The YdhG-like domain-containing protein from bacteria presents a chemically mixed site. An alanine-rich helix lies beside exposed aromatic and methionine side chains, with open backbone groups and a polar loop nearby. A nanobody has to cover the nonpolar surface while finding partners for the polar groups it takes out of water.

Target sequence: MSAEVAAYIAALLPAFRDAALTLRAEIAALLPDHIECMSYAMPGFRAPGKAGKMVVGYAAFKHHLGLYPHSGSIIPQINCAPFKTSRSGVLFTPDSPLPPALIEQIIRARQRELAKPAAK

Starting nanobody: QWQLVESGGGLVQAGGSLRLSCTASGFDVEDYYMAWYRQTAGNEREWVAFISQYDITAYAKSVKGRFTISRDNAKNTVYLQMNSLKPEDTAVYYCATNILDPDGDLQGHWGQGTPVTVSS

Computed backbone of the complex, before any changes:
Amino acid sequence: MSAEVAAYIAALLPAFRDAALTLRAEIAALLPDHIECMSYAMPGFRAPGKAGKMVVGYAAFKHHLGLYPHSGSIIPQINCAPFKTSRSGVLFTPDSPLPPALIEQIIRARQRELAKPAAK
Amino acid sequence: QWQLVESGGGLVQAGGSLRLSCTASGFDVEDYYMAWYRQTAGNEREWVAFISQYDITAYAKSVKGRFTISRDNAKNTVYLQMNSLKPEDTAVYYCATNILDPDGDLQGHWGQGTPVTVSS
Repeated sequence: MSAEVAAYIAALLPAFRDAALTLRAEIAALLPDHIECMSYAMPGFRAPGKAGKMVVGYAAFKHHLGLYPHSGSIIPQINCAPFKTSRSGVLFTPDSPLPPALIEQIIRARQRELAKPAAK
Repeated sequence: QWQLVESGGGLVQAGGSLRLSCTASGFDVEDYYMAWYRQTAGNEREWVAFISQYDITAYAKSVKGRFTISRDNAKNTVYLQMNSLKPEDTAVYYCATNILDPDGDLQGHWGQGTPVTVSS
């Protein structure tokens, strides 16, 4: 865990901190070779290499957390019920964590999007 | 439309103090994670400090005890009070956040930066 990501999570209220740590651990297990970083003040993971793009990030807000695959094309194609969604993210609370299968589905969809030949 | 504007940079002698300001428009600073970064020529931006939406603060090791981040919600402004300045604090200072647009999508934002020079 990078020092900046660790500080970000430590500064959350206890329930949000526990939720963020659990989510981070699940993402790290799915992306063991990816680089943990902050992008636009949000923790996440980018593909390995100097030009690696963001695969997924997460953020805590006043009343919820969100998981963001850094693309507006992924969440609309996935059944995230009963969780609230936007075009680029899925929202959850400490009392209602995202299922591991949903997290994996979102991450793998982002990885497939990044693997397309026209993408840089 | 939202914006971040940094100000308060300048030339100061080592041991001196400066207060940087980051004024937001288009969103309320009290609702978001707000951070300061700095960048020297030829280097990546380095995290300096943040204040969370819960008013919890954290600092990079290199500035802890010398710098203080605070928030004035009435002025929609985040401050970085920099004391006991050293020549190695010379950099362009940026404030940053991630915010939700009306559709619930995450947006990252940086200001244009404010230069700080600390002479020996």

Every structure here is a prediction, and every binding outcome is inferred from those predictions rather than measured. Residues are numbered sequentially along each chain, not by an antibody scheme. Mutations are always in the binder, and each variant is compared with the template, the best design up to that point.

## Variant 1: N98I

N98I, in CDR3, leaves predicted binding essentially unchanged, and the starting design remains the template. The asparagine hydrogen-bonds to the backbone of target Y40 and A41, whereas isoleucine rests against target Y40 and M42. Nonpolar contact from a similarly sized side chain apparently makes up for the lost hydrogen bonds.

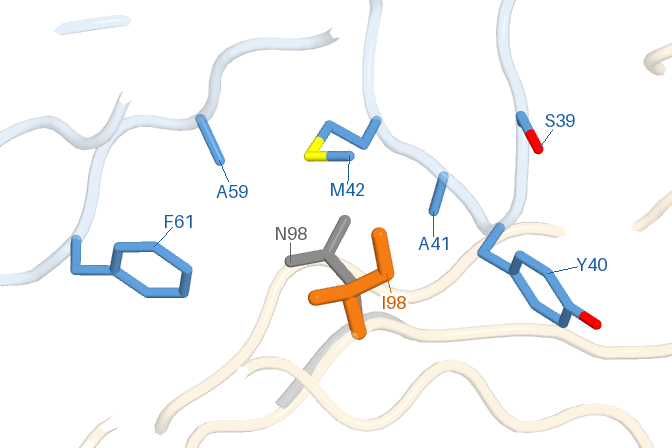
N98I near target S39 to M42 and F61, with the old side chain in gray, the new one in orange and target residues in blue. Throughout, dashed lines are the polar contacts of just the one model drawn; the text counts only contacts that most of the models share.

## Variant 2: F50D and L100D

With F50D in CDR2 and L100D in CDR3, predicted binding is sharply reduced. In the template, F50 covers A7, Y8 and A11 of the target helix, and L100 leans on target F61. The variant cannot be placed reliably on the target, so its contacts are unknown. Burying carboxylates against these nonpolar patches is probably costly, though the two effects cannot be separated.

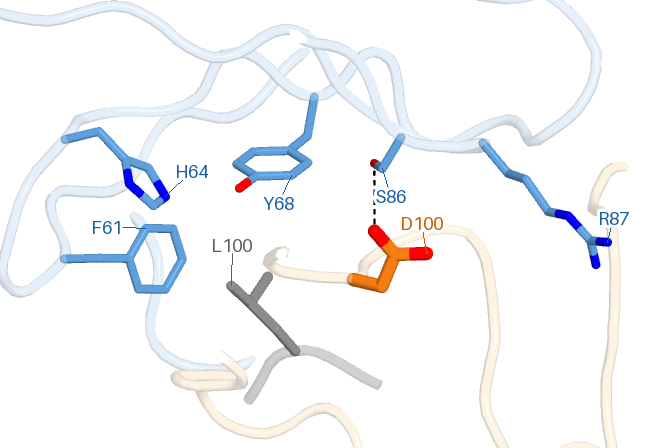
L100D with target F61, H64, Y68, S86 and R87.

## Variant 3: Y32M and T97F

Pairing Y32M in CDR1 with T97F in CDR3 gives a variant that underperforms in silico. Binder Y32 lies against target F61, while methionine finds no lasting partner. Position 97 only grazes target Y40 and A41 with either side chain. The lost aromatic contact is a plausible cause, but the added bulk at 97 may also matter.

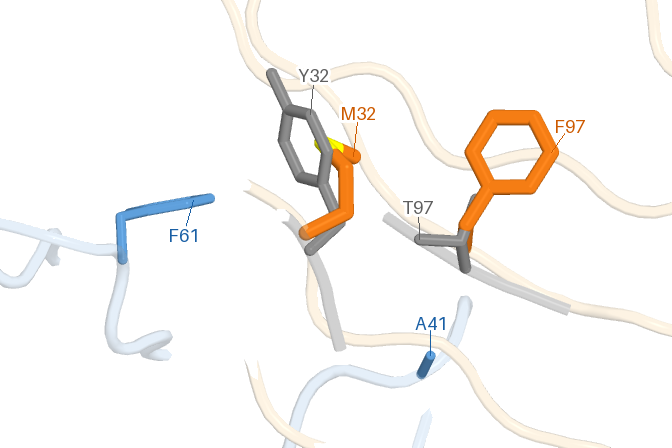
T97F and Y32M with target A41 and F61.

## Variant 4: Y33F

Y33F, in CDR1, is predicted to stabilize the complex greatly and enters the template. The tyrosine contacts target Y8, M38 and A41; without its hydroxyl, the ring sits on Y8 and A11 of the helix. Binder N98 gains hydrogen bonds to the backbone of target S39 and M42 and contact with A41, although binder D105 stops packing against target R87. The likely reading is that the hydroxyl suits this nonpolar spot poorly, and removing it lets the neighbouring interface settle.

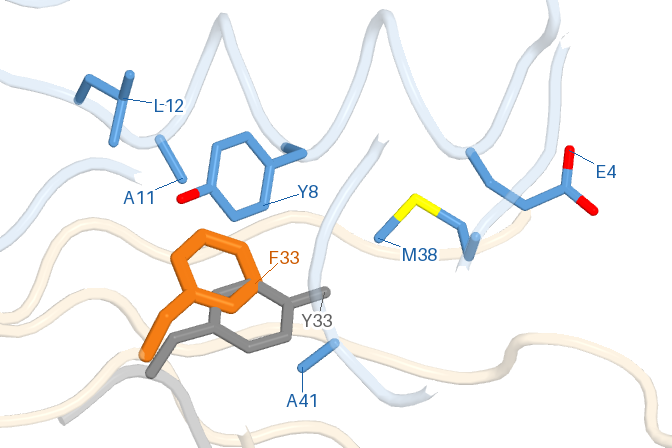
Y33F among target Y8, A11, L12, M38 and A41.

## Variant 5: D105N and Q107H

The CDR3 mutations D105N and Q107H together improve predicted binding, and both are carried forward. Like the aspartate, N105 hydrogen-bonds to target S86 and the backbone of R87 and S88, but it gives up the bond to the S88 side chain. Position 107 has no consistent target contact before or after. These contacts do not explain the gain, and neither mutation can take the credit alone.

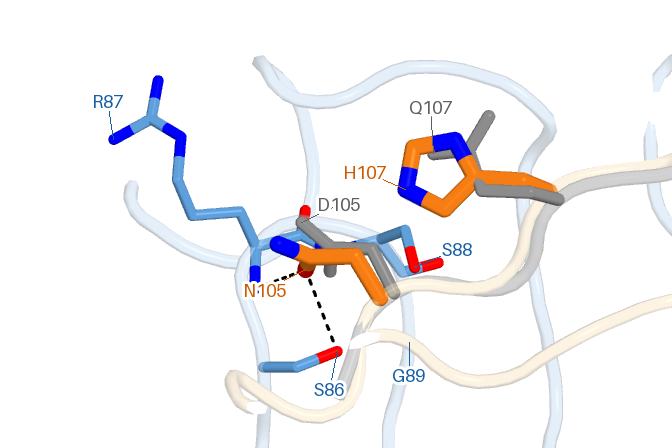
D105N and Q107H beside the target loop from S86 to G89.

## Variant 6: Y54V and G104P

Combining Y54V in CDR2 with G104P in CDR3 is predicted to destabilize the complex severely. In the template, Y54 touches target L13, and the G104 backbone hydrogen-bonds to target S86. No trustworthy binding arrangement emerges for the variant. Proline restricts the backbone and lacks an amide hydrogen, so it could distort CDR3, but the shorter side chain at 54 may share the blame.

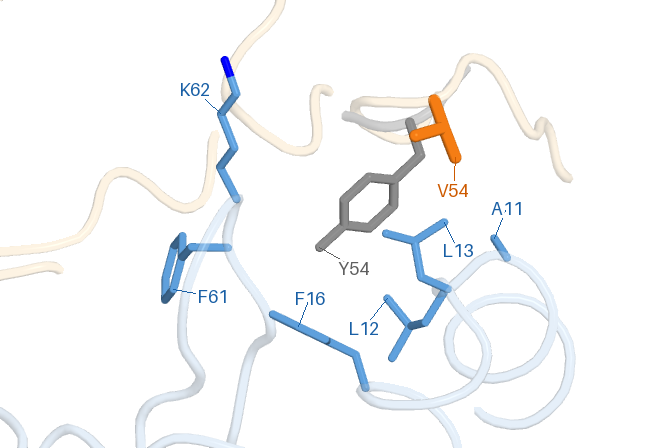
Y54V with target L12, L13, F16, F61 and K62.

## Variant 7: L106N

On its own, L106N in CDR3 greatly reduces predicted binding. Leucine nestles among target M42, F61 and Y68, and its backbone hydrogen-bonds to S88. Asparagine merely brushes target S39, Y40, M42 and H70, and binder N98 loses its bonds to the backbone of target A41 and M42. This suggests that the leucine is a hydrophobic anchor that also positions the rest of CDR3.

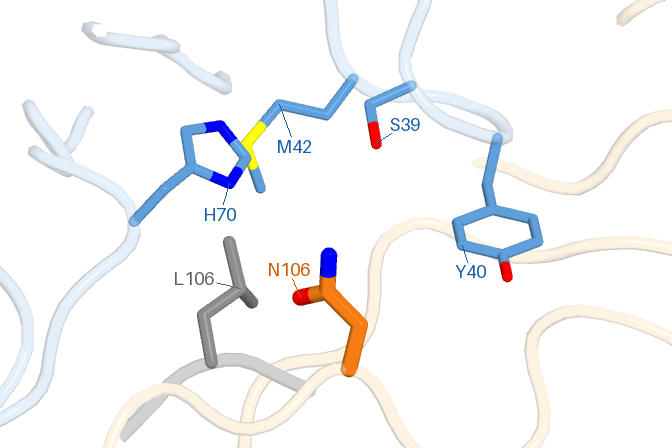
L106N near target S39, Y40, M42 and H70, with the old binder superimposed on the new pose.

## Variant 8: N98Y

The CDR3 variant N98Y underperforms by a wide margin in silico. Tyrosine hydrogen-bonds to target Y8 and contacts Y8, A41, M42, A59 and F61. However, the asparagine's bonds to the backbone of target S39, A41 and M42 disappear, as does the bond from binder Y37 to the target Y40 backbone. Since isoleucine is tolerated in the starting design, the trouble is more likely the ring's size than the lost asparagine bonds alone.

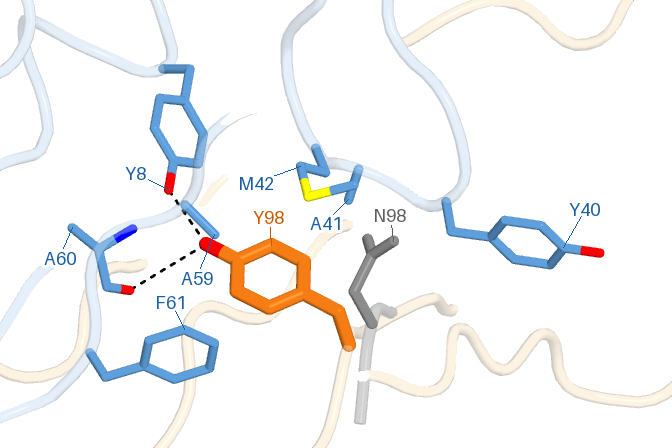
N98Y among target Y8, A41, M42, A59 and F61.

## Variant 9: A58T

With A58T in CDR2, predicted binding is improved, and this variant becomes the template. Alanine reaches only target A7. Threonine hydrogen-bonds to the A7 backbone and extends the packing to target A10 and A11. The small alanines leave this helix accessible, which probably suits a side chain carrying both a hydroxyl and a methyl group.

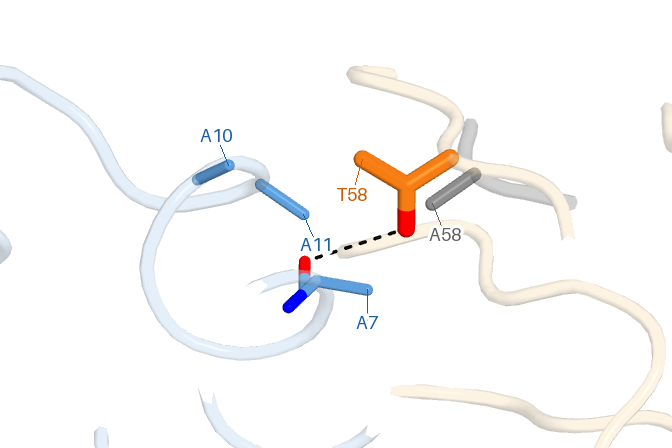
A58T against target A7, A10 and A11.

## Variant 10: F33L and T58S

F33L in CDR1 and T58S in CDR2 together reduce predicted binding. F33 now spans target Y8, A11 and L12, of which leucine retains only Y8. Serine keeps the bond to the target A7 backbone but loses A10 and A11. Binder F50 and Q53 also lose contact with target E4 and K62, respectively. Both mutations thin the coverage of the helix, so either could be responsible.

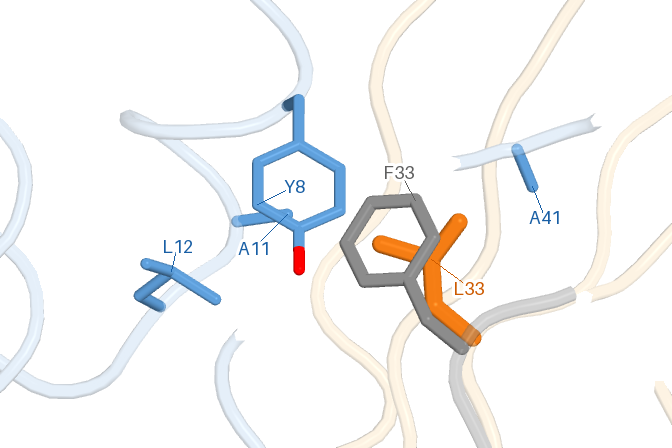
F33L with target Y8, A11, L12 and A41.

## Variant 11: Y54L

Y54L, in CDR2, is predicted to destabilize the complex. Tyrosine lies against target L12 and L13 and hydrogen-bonds to the F61 backbone, while leucine keeps only the L13 contact. Binder Q53 stops packing against target F61 and K62, and binder F50 against target E4. The tyrosine may help seat CDR2 in this template, a job that hydrophobicity alone does not appear to do.

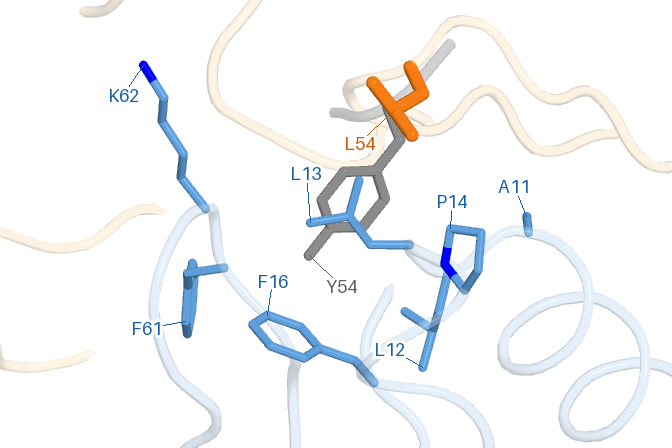
Y54L with target L12, L13, F16, F61 and K62.

## Variant 12: G108Y

Introducing G108Y into CDR3 reduces predicted binding steeply. Glycine scarcely reaches target Y40, whereas the new ring packs against it. Around it, binder Y37 trades its bond to the target Y40 backbone for contact with A41, binder N98 swaps a backbone partner from target S39 to Y40, and binder Q53 leaves target K62. The added bulk seems to disturb an existing fit.

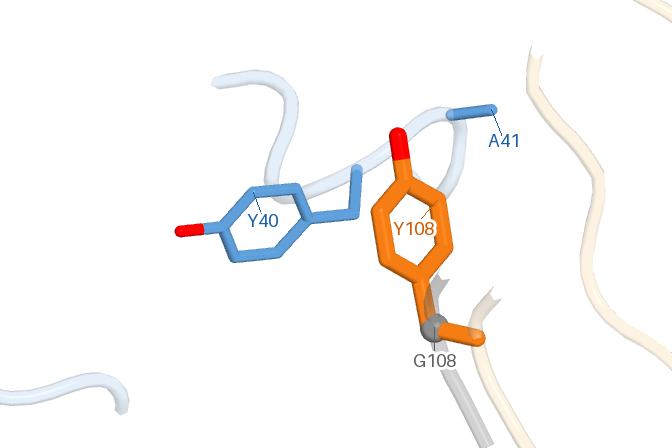
G108Y beside target Y40 and A41.

## Variant 13: N98A and L106P

A variant carrying N98A and L106P, both in CDR3, underperforms the template in silico. Alanine touches target M42 but cannot make the asparagine's hydrogen bonds. Proline holds on to target M42 and Y68 while losing F61 and the backbone bond to S88. Binder Y37, F50 and Q53 lose contacts too. The penalty is milder than for L106N, perhaps because proline remains nonpolar, although the pairing obscures each mutation's share.

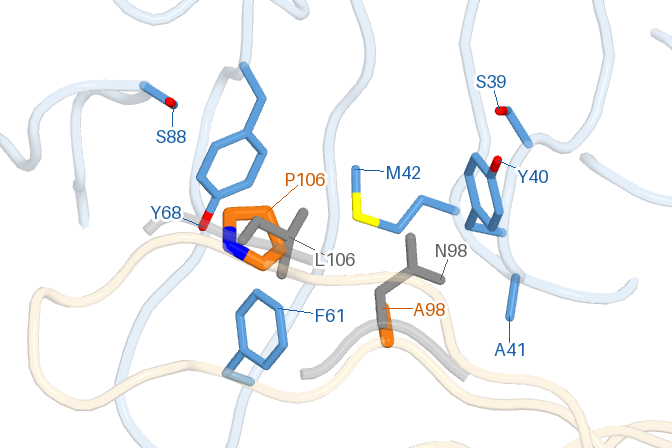
N98A and L106P with target S39 to M42, F61, Y68 and S88.

## Variant 14: F50Y and L100K

After F50Y in CDR2 and L100K in CDR3, predicted binding is about the same, and neither is adopted. Tyrosine keeps target A7 and Y8 but loses E4 and M38. Lysine still lies on target F61 and adds a hydrogen bond to H64. Target S88 gains a bond from binder N105 and loses the one with the binder L106 backbone. Unlike the aspartates tried earlier, these residues retain a ring and a long aliphatic stretch, which may be why they are tolerated.

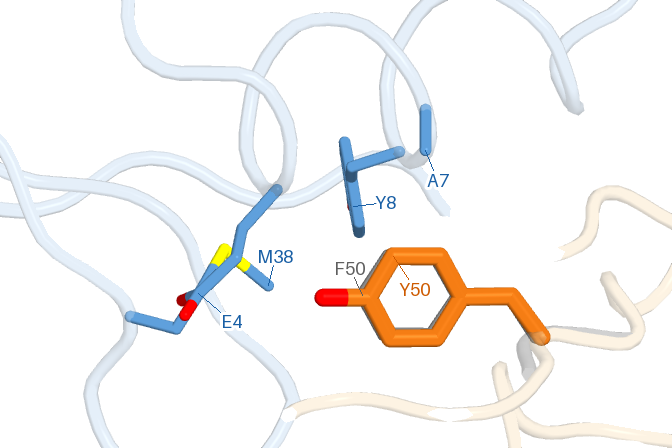
F50Y with target E4, A7, Y8 and M38.

## Variant 15: L106D

L106D, in CDR3, is predicted to destabilize the complex strongly. Aspartate hydrogen-bonds to target H70 but abandons M42, F61, Y68 and the backbone bond to S88. Binder Q53, N98 and N105 also shed interactions. As with asparagine, a polar group of roughly leucine's size appears unable to replace it in this hydrophobic cluster.

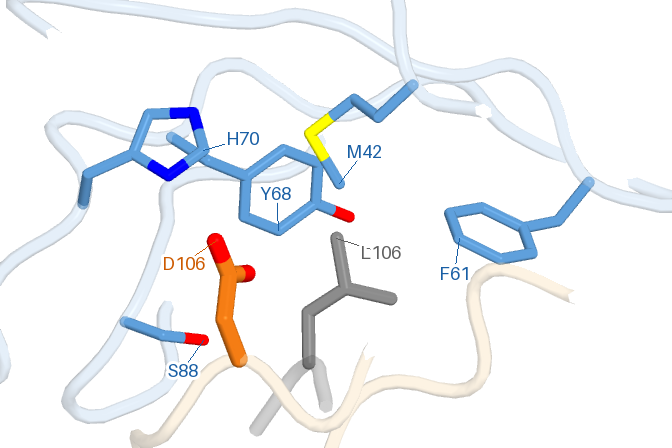
L106D with target M42, F61, Y68, H70 and S88.

## Variant 16: T97Y and G108I

Together, T97Y and G108I in CDR3 leave predicted binding greatly reduced. Position 97 loses its glancing contact with target Y40 and A41, while isoleucine presses against Y40. Farther away, binder Q53 no longer packs against target F61 and K62, and binder Y54 loses its bond to the F61 backbone. The resemblance to G108Y suggests crowding near target Y40, though T97Y may contribute.

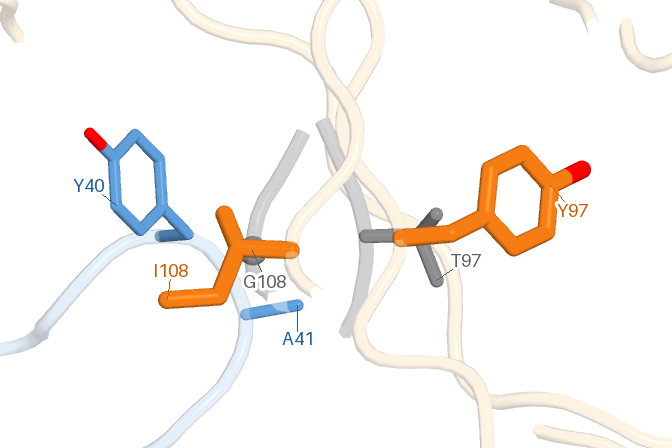
G108I and T97Y beside target Y40 and A41.

## Variant 17: Y54D and N98V

Y54D in CDR2 with N98V in CDR3 leaves predicted binding effectively unchanged, so the template stands. Aspartate keeps target L13 but loses L12 and the F61 backbone bond. Valine contacts target Y40 and M42 in place of the asparagine's hydrogen bonds, much as isoleucine does. Binder F50 and N105 lose some packing as well. Given the cost of Y54L, the contacts do not account for this neutral result.

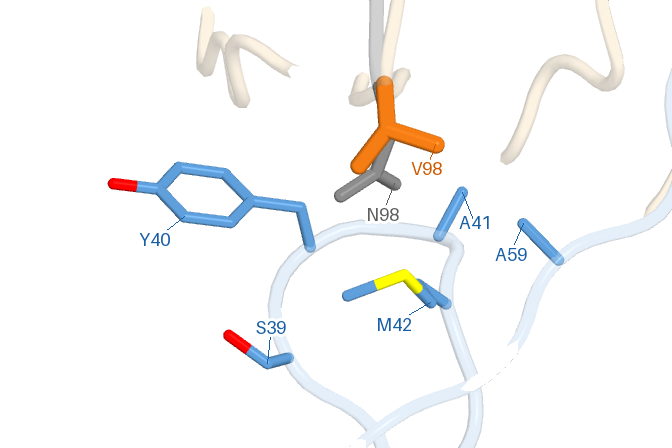
N98V with target S39, Y40, A41, M42 and A59.

## What the target asks of a binder

The best design overall is variant 9, which carries Y33F, A58T, D105N and Q107H. It far outperforms the starting nanobody in silico, and its interface is predicted with confidence.

Final sequence: QWQLVESGGGLVQAGGSLRLSCTASGFDVEDYFMAWYRQTAGNEREWVAFISQYDITTYAKSVKGRFTISRDNAKNTVYLQMNSLKPEDTAVYYCATNILDPDGNLHGHWGQGTPVTVSS

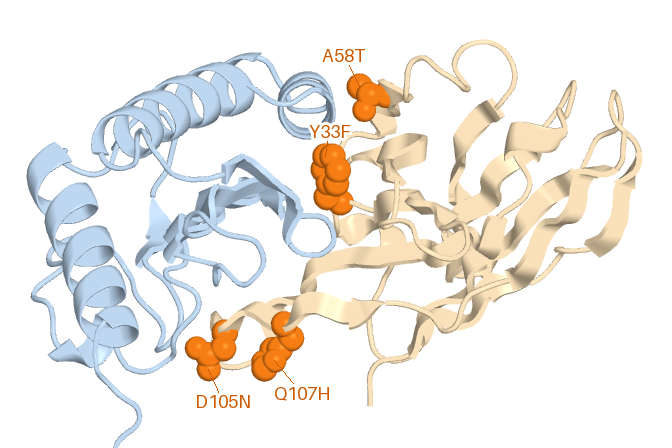
The final complex, with the target in pale blue, the binder in pale orange and side chains that differ from the start as orange spheres.

The predictions favor close, largely nonpolar coverage of the target helix from A7 to A11. On the binder, that means phenylalanine at 33, an aromatic ring at 50, and threonine at 58 to combine packing with a hydrogen bond to the backbone. They also strongly favor leucine at binder 106, seated among target M42, F61 and Y68.

The surrounding binder positions allow more latitude. Position 98 suits a medium-sized residue, either asparagine bonding to the target backbone or isoleucine or valine packing nearby. Leucine or lysine at 100 can cover target F61. Tyrosine is preferred to leucine at 54, although aspartate passes alongside N98V. Binder G104 and N105 meet the target loop from S86 to S88, with N105 favored as a pair with H107.

The predictions argue against asparagine or aspartate at binder 106, a large ring at 98, and bulk in place of glycine at 108. Aspartates at 50 and 100, proline at 104 and aromatics at 97 are also suspect, though each is seen only in a double mutation. Near target Y40, extra bulk makes new contacts yet lowers predicted binding, so the safer choice is a side chain that preserves the fit of its neighbours.